# An antibody Fv against a Spo0A homolog, mutation by mutation

The target is a homolog of stage 0 sporulation protein A (Spo0A), the response regulator that governs entry into sporulation in many bacteria. The site is a patch of two neighboring helix ends, the loops that follow them and the start of a strand.

Target sequence: MARILICDDSNLSRGNLKKILTTKGHEIVGEAVNGEEACKKYSELKPELVTMDITMPKMDGIAALKKIIQENPRAKVIMISALGQAPKILEAINSGAKSYVTKPFDANKVLSAVDEVLKA

Starting antibody Fv: VH: QVQLVQSGAEVKKPGASVKVSCKGSGYNFANNLVHWVRQAPGQRLEWIGEIFPKYDDAKYNQKFKGRVTLTVDISASTAYMELSSLRSEDTAVYYCARSAIRGRLDIWGQGTLVTVSS VL: DVVMTQSPLSLPVTPGEPASISCRSSQSSPWYLRFRGINWYLQKPGQSPQLLIYGLSNRYSGVPDRFSGSGSGTDFTLKISRVEAEDVGVYYCMQSIKGLITFGQGTKVEIK

The predicted pose of the binder on its target:
């Protein structure tokens, strides 16, 4: 069980991801709909893991990732990606993200990624 | 000017302990990892461990666990490595290095030679 | 522990010629993790190590474009397109993907 922050501007995507994670006993300690909110809530909630959508308004997920890693180089961030975003995925990994998951969500792939990042 | 400055060379006898300091300047010390790496004469670089100053949280190479202690003094922007129960094979240059992302040791101290001899 | 094995261990070169250094990991990892955890360092004679390549293929600030990194699977390569006299020293590959950080044995590049 881990304390997780979900960052995505899509209510549907956040809802789907929340269902997958809570079914396996993870706690969703907060949600963010843009990168600025993600950074603020990271500092406030001190989650063990963050899921971060790449494309969000105002501040995107990669900019938010960089700020979070700057605050805590041990932050565990999994990027959420649409198909065709390989260059953005590589940029995020290069910036300290631990893993990525593609939309549409496959519950087994989501949970496997979370388990791998948490035990690393 | 981002830099790491280490304490001077040490000569020790077997069984003693050594404490090497590493002072960081020109960057946010609390928010960056400090790594310790050693190099025995003619040998490869060997990672000893790392510490995250903000949380005072260290991780160790299992080879050294039990003999090495990593600590920090945030107010002095200084990291310390203490190695106990010294043996002759601990003779090496000891480096500190910082990273914002694990494995990107982009700023290194000048190294501290520790010589263990009877 | 992940063992990194370099080849060759000694590489005499003529200035102006290319050089290539291989590094093999004892364990595989997901393809994207090498873009965080595969790095190269240069230790010039009498100096501390310096970061050369990070995240498989990215040159650190101030590193000349004659240096390039690449790889896939468990096999990684550092290339120097035209060796200059200032490039002498020991080159180390390193992995930081999971667990211990581990370095290769080093490849000593020297002018012949």
């Amino acid at each position: 069980m881990a304390r997780i922050l979900i960052c995505d501007d899509s209510n549907l995507s956040r809802g789907n991801l929340k269902k997958i994670l809570t079914t396996k006993g993870h706690e969703i300690v907060g949600e963010a709909v843009n990168g600025e909110e993600a950074c603020k809530k990271y500092s406030e909630l001190k989650p063990e893991l963050v899921t971060m959508d790449i494309t969000m308004p105002k501040m995107d997920g990669i900019a938010a990732l960089k700020k979070i890693i700057q605050e805590n180089p041990r932050a565990k961030v999994i990027m959420i990606s649409a198909l065709g975003q390989a260059p953005k995925i590589l940029e995020a990994i290069n910036s300290g993200a631990k893993s990525y998951v593609t939309k549409p969500f496959d519950a087994n792939k989501v949970l496997s990624a979370v388990d791998e990042v948490l035990k690393a | 000017q981002v830099q790491l400055v280490q304490s001077g060379a040490e000569v020790k006898k077997p069984g003693a302990s050594v404490k090497v300091s590493c002072k960081g300047s020109g960057y946010n010390f609390a928010n960056n990892l400090v790594h310790w790496v050693r190099q025995a004469p003619g040998q490869r670089l060997e990672w000893i461990g790392e510490i995250f100053p903000k949380y005072d949280d260290a991780k160790y190479n299992q080879k050294f666990k039990g003999r090495v202690t990593l600590t920090v003094d945030i107010s002095a922007s200084t990291a310390y490595m203490e190695l106990s129960s010294l043996r002759s094979e601990d003779t090496a240059v000891y480096y500190c290095a910082r990273s914002a992302i694990r494995g990107r040791l982009d700023i290194w101290g000048q190294g501290t030679l520790v010589t263990v001899s009877s | 522990d992940v063992v990194m094995t370099q080849s060759p261990l000694s590489l005499p070169v003529t200035p102006g010629e290319p050089a290539s250094i291989s590094c093999r990991s004892s364990q595989s990892s997901p393809w994207y993790l090498r873009f965080r955890g595969i790095n190269w360092y240069l230790q010039k004679p009498g100096q501390s190590p310096q970061l050369l390549i990070y995240g498989l293929s990215n040159r650190y600030s101030g590193v000349p474009d004659r240096f390039s990194g690449s790889g896939s699977g468990t096999d990684f390569t550092l290339k120097i397109s035209r060796v200059e006299a200032e490039d002498v020293g020991v080159y180390y590959c390193m992995q930081s993907i999971k667990g211990l950080i581990t370095f290769g044995q080093g490849t000593k590049v020297e002018i012949k």

One target loop presents Asn72, Pro73 and Arg74 to the heavy chain, while the target stretch from Leu90 to Tyr100 meets both heavy CDR3 and light CDR1. Antibody residues are labelled heavy or light, and numbering is sequential along each chain. All structures and binding effects described here are computed, and none has been measured in a laboratory. Each variant is compared with the reference, the best design up to that point.

## Heavy CDR2 and the target's Arg74 loop

The first variant changes heavy Lys59 to Gln. The lysine lies against target Arg74, placing like charges close together. The mutation is predicted to be neutral for binding, and the starting design remains the reference. The glutamine hardly reaches Arg74, and light Trp31 loses contact with target Tyr100. Any relief from repulsion may be offset by lost packing.

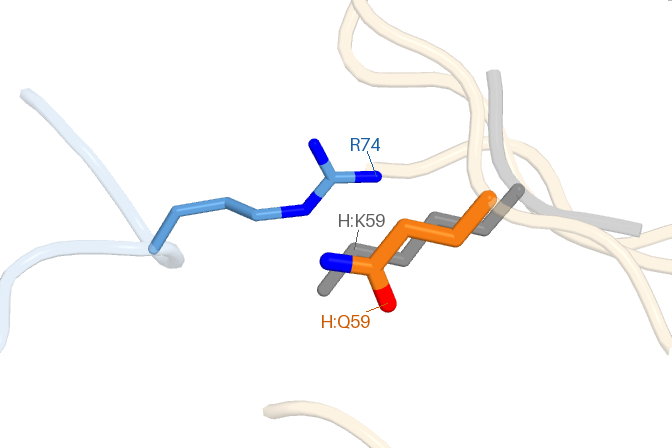
Heavy Lys59 to Gln beside target Arg74, with the old side chain in gray, the new one in orange and target residues in blue. Dashes in these pictures mark polar contacts in a single prediction; a bond that most other predictions lack is treated as absent in the text.

Heavy Phe52, which covers target Asn72, Pro73 and Arg74, is changed to Val. As a result, predicted affinity is gained, and this variant becomes the reference. Valine keeps the Pro73 and Arg74 contacts while heavy Tyr55 takes over at Asn72, and light Arg36 gains a hydrogen bond to the backbone of target Lys98. A smaller side chain may let the surrounding loops settle more comfortably.

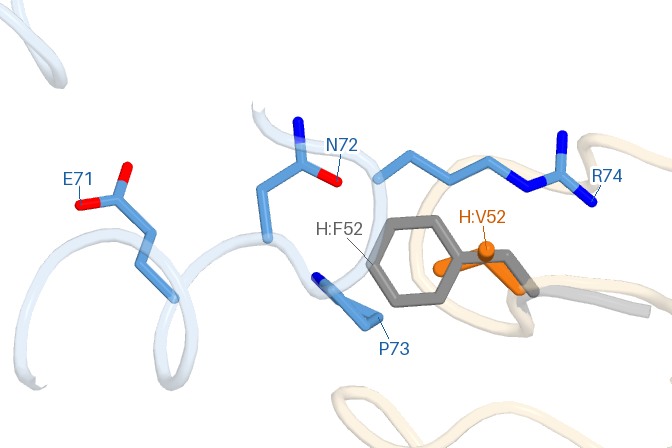
Heavy Phe52 to Val, with target Glu71, Asn72, Pro73 and Arg74.

## Around the target's Asn94 and the neighboring loops

Light Arg36 to Val replaces a side chain that rests on target Ile93, Gly96 and Lys98 and hydrogen-bonds to the backbone of Ala97 and Lys98. Modelled in complex with the target, this variant is seemingly a weaker binder. Valine touches only Ile93. The backbone bonds appear to be worth more than the cost of holding a positive charge near Lys98.

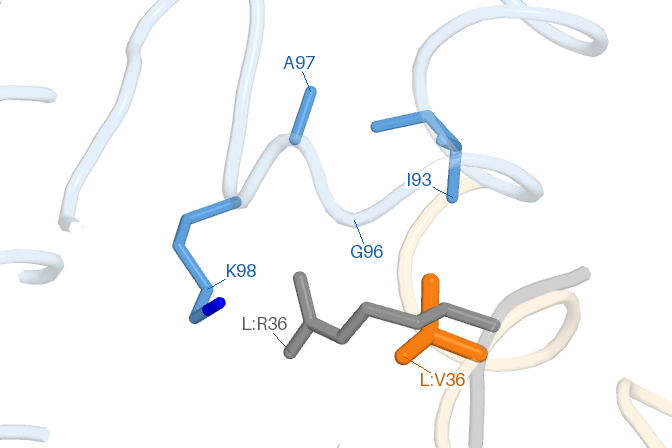
Light Arg36 to Val, with target Ile93, Gly96, Ala97 and Lys98.

The next variant combines heavy Tyr55 to Val, heavy Asp57 to Asn and heavy Arg104 to Asn. The tyrosine touches target Asn72, the aspartate forms a salt bridge with target Arg74, and the arginine hydrogen-bonds to the backbone of target Asn94. This variant is predicted to bind far less tightly than the reference. No reliable bound arrangement emerges, so there are no new contacts to read, and the loss cannot be assigned to any one mutation.

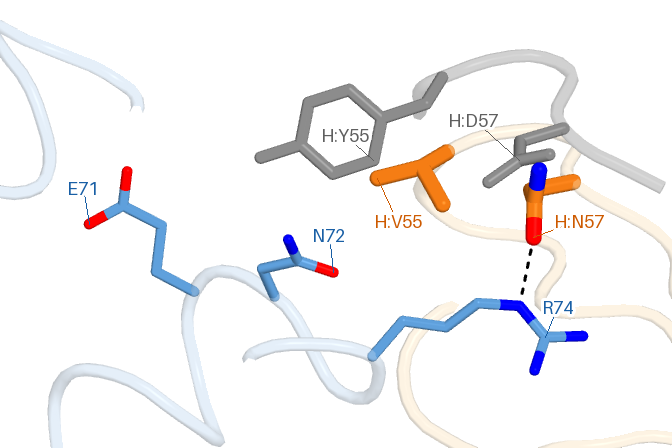
Heavy Asp57 to Asn and heavy Tyr55 to Val, with target Glu71, Asn72 and Arg74.

Heavy Ile101 to His alters the CDR3 residue lying against target Ser95. The mutation is predicted to be strongly unfavorable for binding. Histidine touches target Ile69, Ser95 and Gly96 and bonds to the backbone of Asn94, but heavy Arg104 loses its packing on Asn94, and light Arg36 loses its Gly96 contact and its bond to the Lys98 backbone. The polar ring probably makes its contacts at its neighbors' expense.

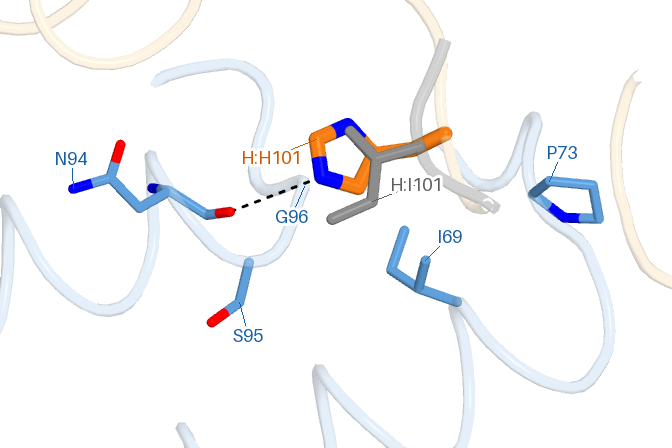
Heavy Ile101 to His, with target Ile69, Pro73, Asn94, Ser95 and Gly96.

Heavy Ile101 to Asn puts a small amide in place of the same contact with target Ser95. As a result, much predicted affinity is lost. The antibody cannot be placed on the target with confidence. Together with the histidine result, this suggests that the position needs nonpolar character, since burying a polar group costs it its bonds to water.

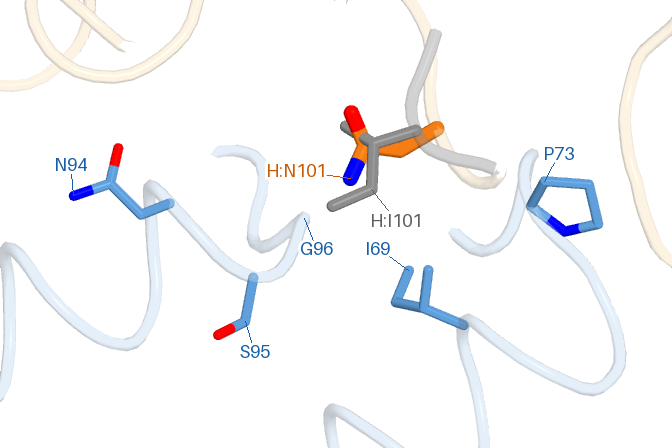
Heavy Ile101 to Asn, with target Ile69, Pro73, Asn94, Ser95 and Gly96.

Heavy Val52, in contact with target Pro73 and Arg74, is changed to Trp. In the model, this variant is seemingly a much weaker binder. Tryptophan also reaches target Asn72, but heavy Tyr55 loses that contact, and light Arg36 loses its bonds to the target backbone. Bulk here may shift the fit across the whole site.

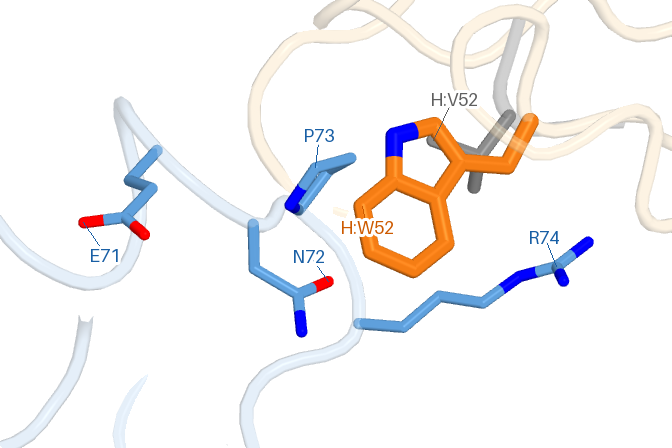
Heavy Val52 to Trp, with target Glu71, Asn72, Pro73 and Arg74.

Heavy Val52 to Tyr replaces the same contacts with target Pro73 and Arg74. This variant is expected to bind far less tightly than the reference. Tyrosine keeps those contacts and adds target Asn72 and a hydrogen bond to the backbone of Glu71, so the contacts do not explain the loss. Still, Phe, Trp and Tyr all fare worse than Val, which suggests a space poorly suited to aromatic rings.

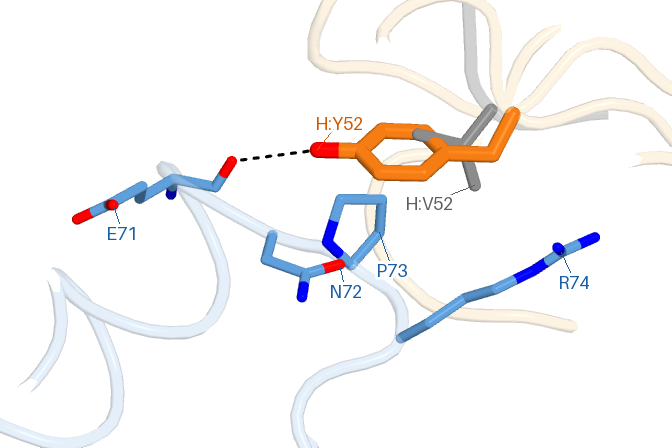
Heavy Val52 to Tyr, with target Glu71, Asn72, Pro73 and Arg74.

Light Arg36 to Lys keeps the charge of the residue that bonds to the backbone of target Ala97 and Lys98. The mutation is computed to be unfavorable for binding. Lysine touches target Ile93 and stays near the like charge of Lys98, but makes no backbone bonds. As with valine, the missing feature is probably arginine's guanidinium group, a broad, flat hydrogen-bond donor well suited to backbone carbonyls.

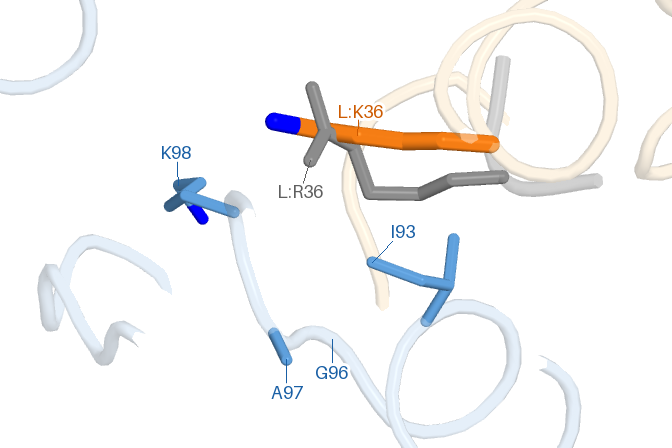
Light Arg36 to Lys, with target Ile93, Gly96, Ala97 and Lys98.

Heavy Glu50 to Tyr, heavy Ile101 to Phe and light Trp31 to Tyr come together. The glutamate forms a salt bridge with target Arg74, the isoleucine meets target Ser95, and the tryptophan lies on target Leu90 and Tyr100. With these mutations, a great deal of predicted affinity is lost. The modelled complex is too uncertain to interpret. A missing salt bridge and crowding by new rings are both plausible, but neither is isolated.

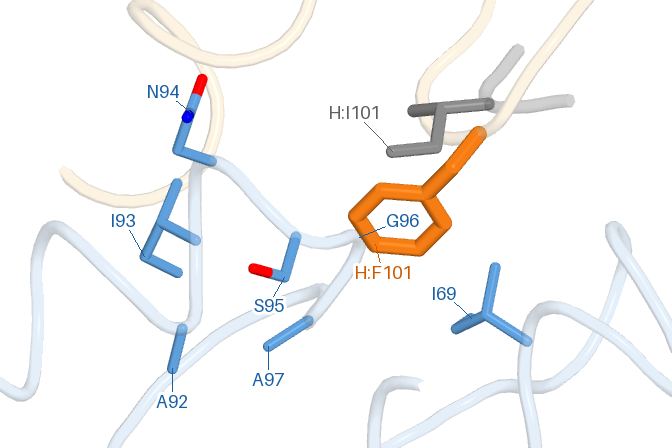
Heavy Ile101 to Phe, with the variant laid onto the earlier design's pose, beside target Ile69 and Ala92 through Ala97.

Heavy Arg104, which leans on target Asn94 and bonds to its backbone, is changed to Ile. As modelled, the variant is seemingly a far weaker binder, with no dependable placement on the target. An isoleucine side chain cannot donate a hydrogen bond, and the earlier asparagine has much less reach, so this position may need a long donor.

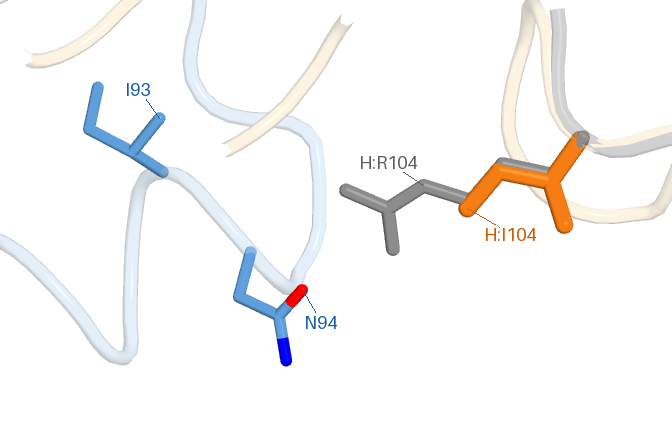
Heavy Arg104 to Ile, with target Ile93 and Asn94.

## The charges around target Arg74, and light CDR1

Heavy Asp57 to Gln changes a residue that holds target Arg74 by a salt bridge and by a hydrogen bond through its own backbone. The variant is predicted to bind less tightly than the reference. Glutamine only grazes Arg74, and a new hydrogen bond from light Asn58 to target Asn94 does not make up the difference. The negative charge is likely what is missed.

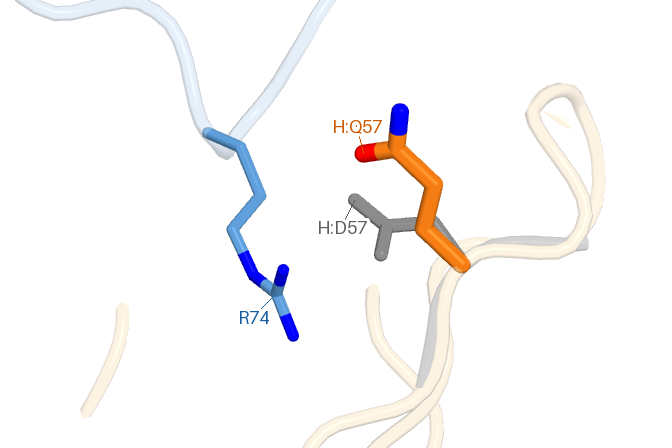
Heavy Asp57 to Gln, with target Arg74.

Another variant joins heavy Glu50 to Asp, heavy Ala100 to Lys and light Phe35 to Ala. The glutamate pairs with target Arg74, the alanine just brushes target Ile69 and Pro73, and the phenylalanine rests on target Leu90. As a result of these mutations, predicted affinity is gained, and all three enter the reference.

Heavy Asp50 keeps the salt bridge and adds a hydrogen bond to Arg74 through its backbone, while heavy Asp57 now packs against that arginine too. Heavy Lys100 and light Ala35 make little contact, and the positive charge of heavy Arg102 comes near Arg74. A snugger acidic pocket could explain the gain, but no single mutation can be credited.

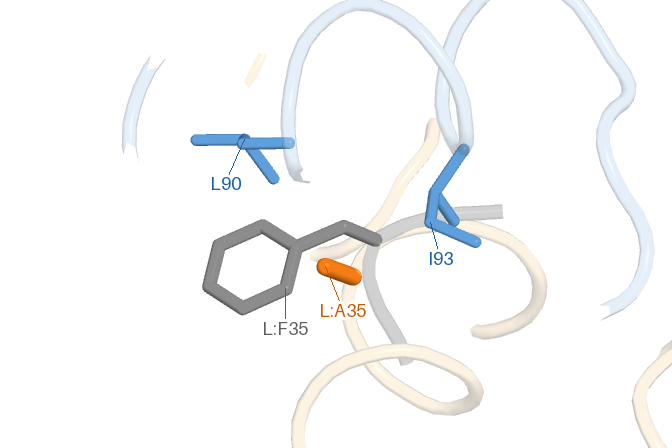
Light Phe35 to Ala, with target Leu90 and Ile93.

Light Leu33, which makes only glancing contact with target Lys98, is changed to Gln. Modelled with the target, this variant is seemingly a stronger binder, and it becomes the reference. The glutamine hydrogen-bonds to target Glu116, on a further helix, and light Tyr32 now does so too, although light Arg36 leaves target Ile93. A nearly idle nonpolar residue seems to have given way to a useful partner for a carboxylate.

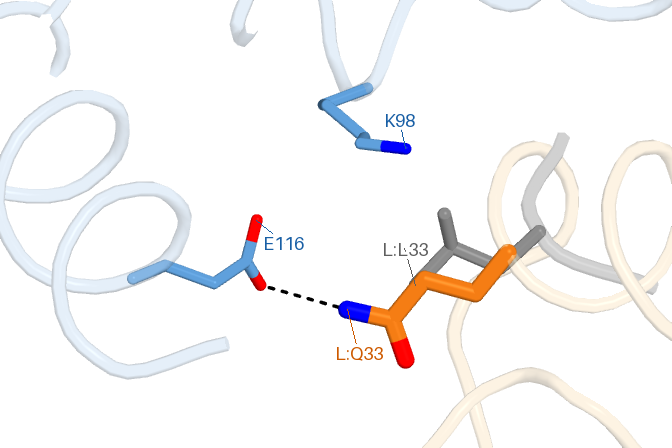
Light Leu33 to Gln, with target Lys98 and Glu116.

Light Tyr32 to His changes a ring that lies across target Ile93, Ser99, Tyr100 and Glu116 and hydrogen-bonds to Glu116. The mutation is predicted to be unfavorable for binding. Histidine keeps the other contacts and bonds to Ser99, but no longer meets Glu116. It is probably too short to span the strand and reach the glutamate.

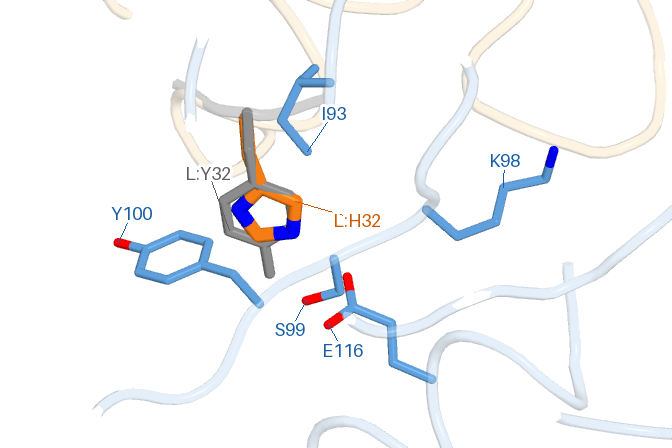
Light Tyr32 to His, with target Ile93, Lys98, Ser99, Tyr100 and Glu116.

Heavy Asp57 to Arg reverses the charge of a residue that packs against target Arg74 and forms a salt bridge with it. As a result, computed affinity falls sharply. Only the backbone hydrogen bond survives at this position, and the charge of heavy Lys59 now sits close to Arg74. That a positive residue costs more than neutral glutamine did supports an electrostatic explanation.

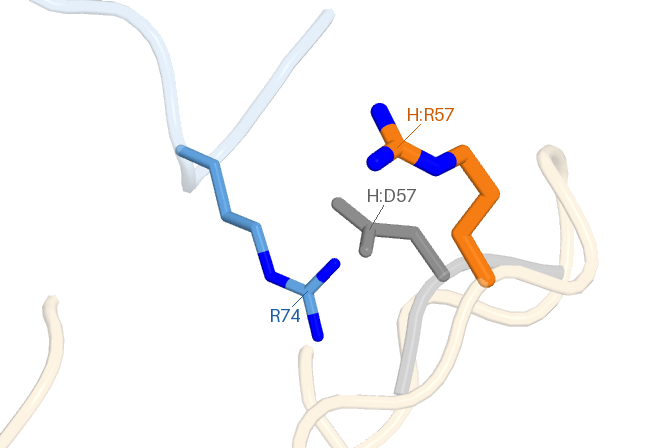
Heavy Asp57 to Arg, with target Arg74.

Light Trp31, which in the reference touches target Ile89 and Tyr100 and hydrogen-bonds to Tyr100, is changed to Arg. This variant is predicted to bind less tightly than the reference. The arginine lies against target Glu116 instead, while light Gln33 loses its bond to Glu116 and light Arg36 its bond to the backbone of target Lys98. The flat indole probably steadies the loop on a nonpolar patch in a way that a flexible, charged side chain cannot.

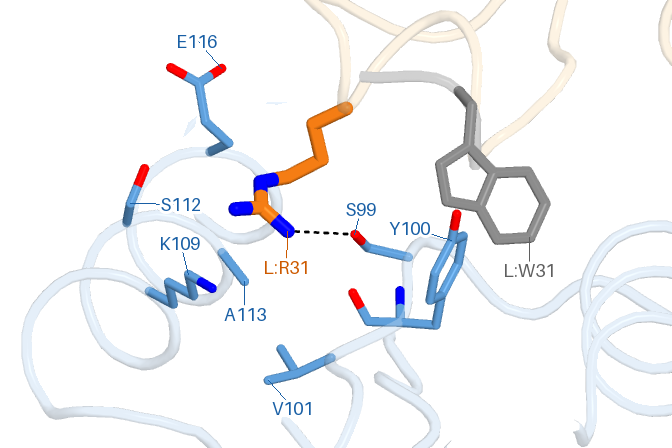
Light Trp31 to Arg, with the old binder laid onto the new pose, near target Ser99, Tyr100, Val101 and Glu116.

## The interface as a whole

The best design carries heavy Glu50 to Asp, Phe52 to Val and Ala100 to Lys, with light Leu33 to Gln and Phe35 to Ala. It is predicted to bind far better than the starting design, and its interface is modelled with confidence.

Final sequence: VH: QVQLVQSGAEVKKPGASVKVSCKGSGYNFANNLVHWVRQAPGQRLEWIGDIVPKYDDAKYNQKFKGRVTLTVDISASTAYMELSSLRSEDTAVYYCARSKIRGRLDIWGQGTLVTVSS VL: DVVMTQSPLSLPVTPGEPASISCRSSQSSPWYQRARGINWYLQKPGQSPQLLIYGLSNRYSGVPDRFSGSGSGTDFTLKISRVEAEDVGVYYCMQSIKGLITFGQGTKVEIK

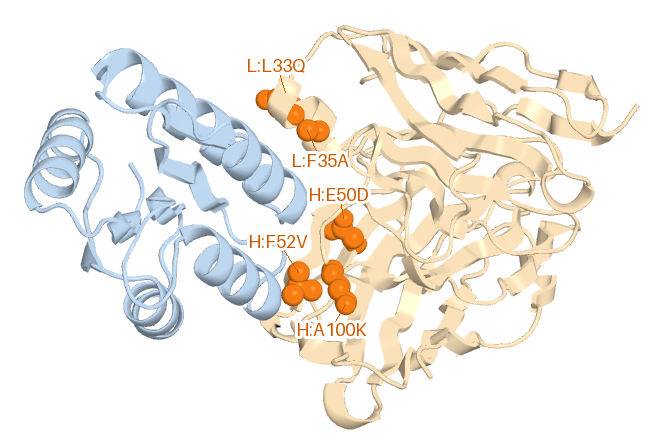
The whole final complex, with the target in pale blue, the antibody in pale orange and the side chains that differ from the start as orange spheres.

Around target Arg74, the predictions favor acidic side chains at heavy 50 and 57, with the direct evidence coming from Asp57. Beside target Pro73, they favor a compact valine at heavy 52. At the helix end around target Asn94 and the loop after it, they favor nonpolar isoleucine at heavy 101, together with arginines at heavy 104 and light 36 that donate hydrogen bonds to the exposed backbone. In light CDR1, they favor Trp31 and Tyr32 against target Tyr100 and its nonpolar neighbors, with Tyr32 and Gln33 bonding to target Glu116.

The predictions disfavor aromatic rings at heavy 52, polar residues at heavy 101, a neutral or positive residue at heavy 57, and replacement of either backbone-binding arginine, even by lysine at light 36. Added contacts alone are a poor guide on this target, where the favored side chains seem to be those that suit their own patch and leave their neighbors room to work.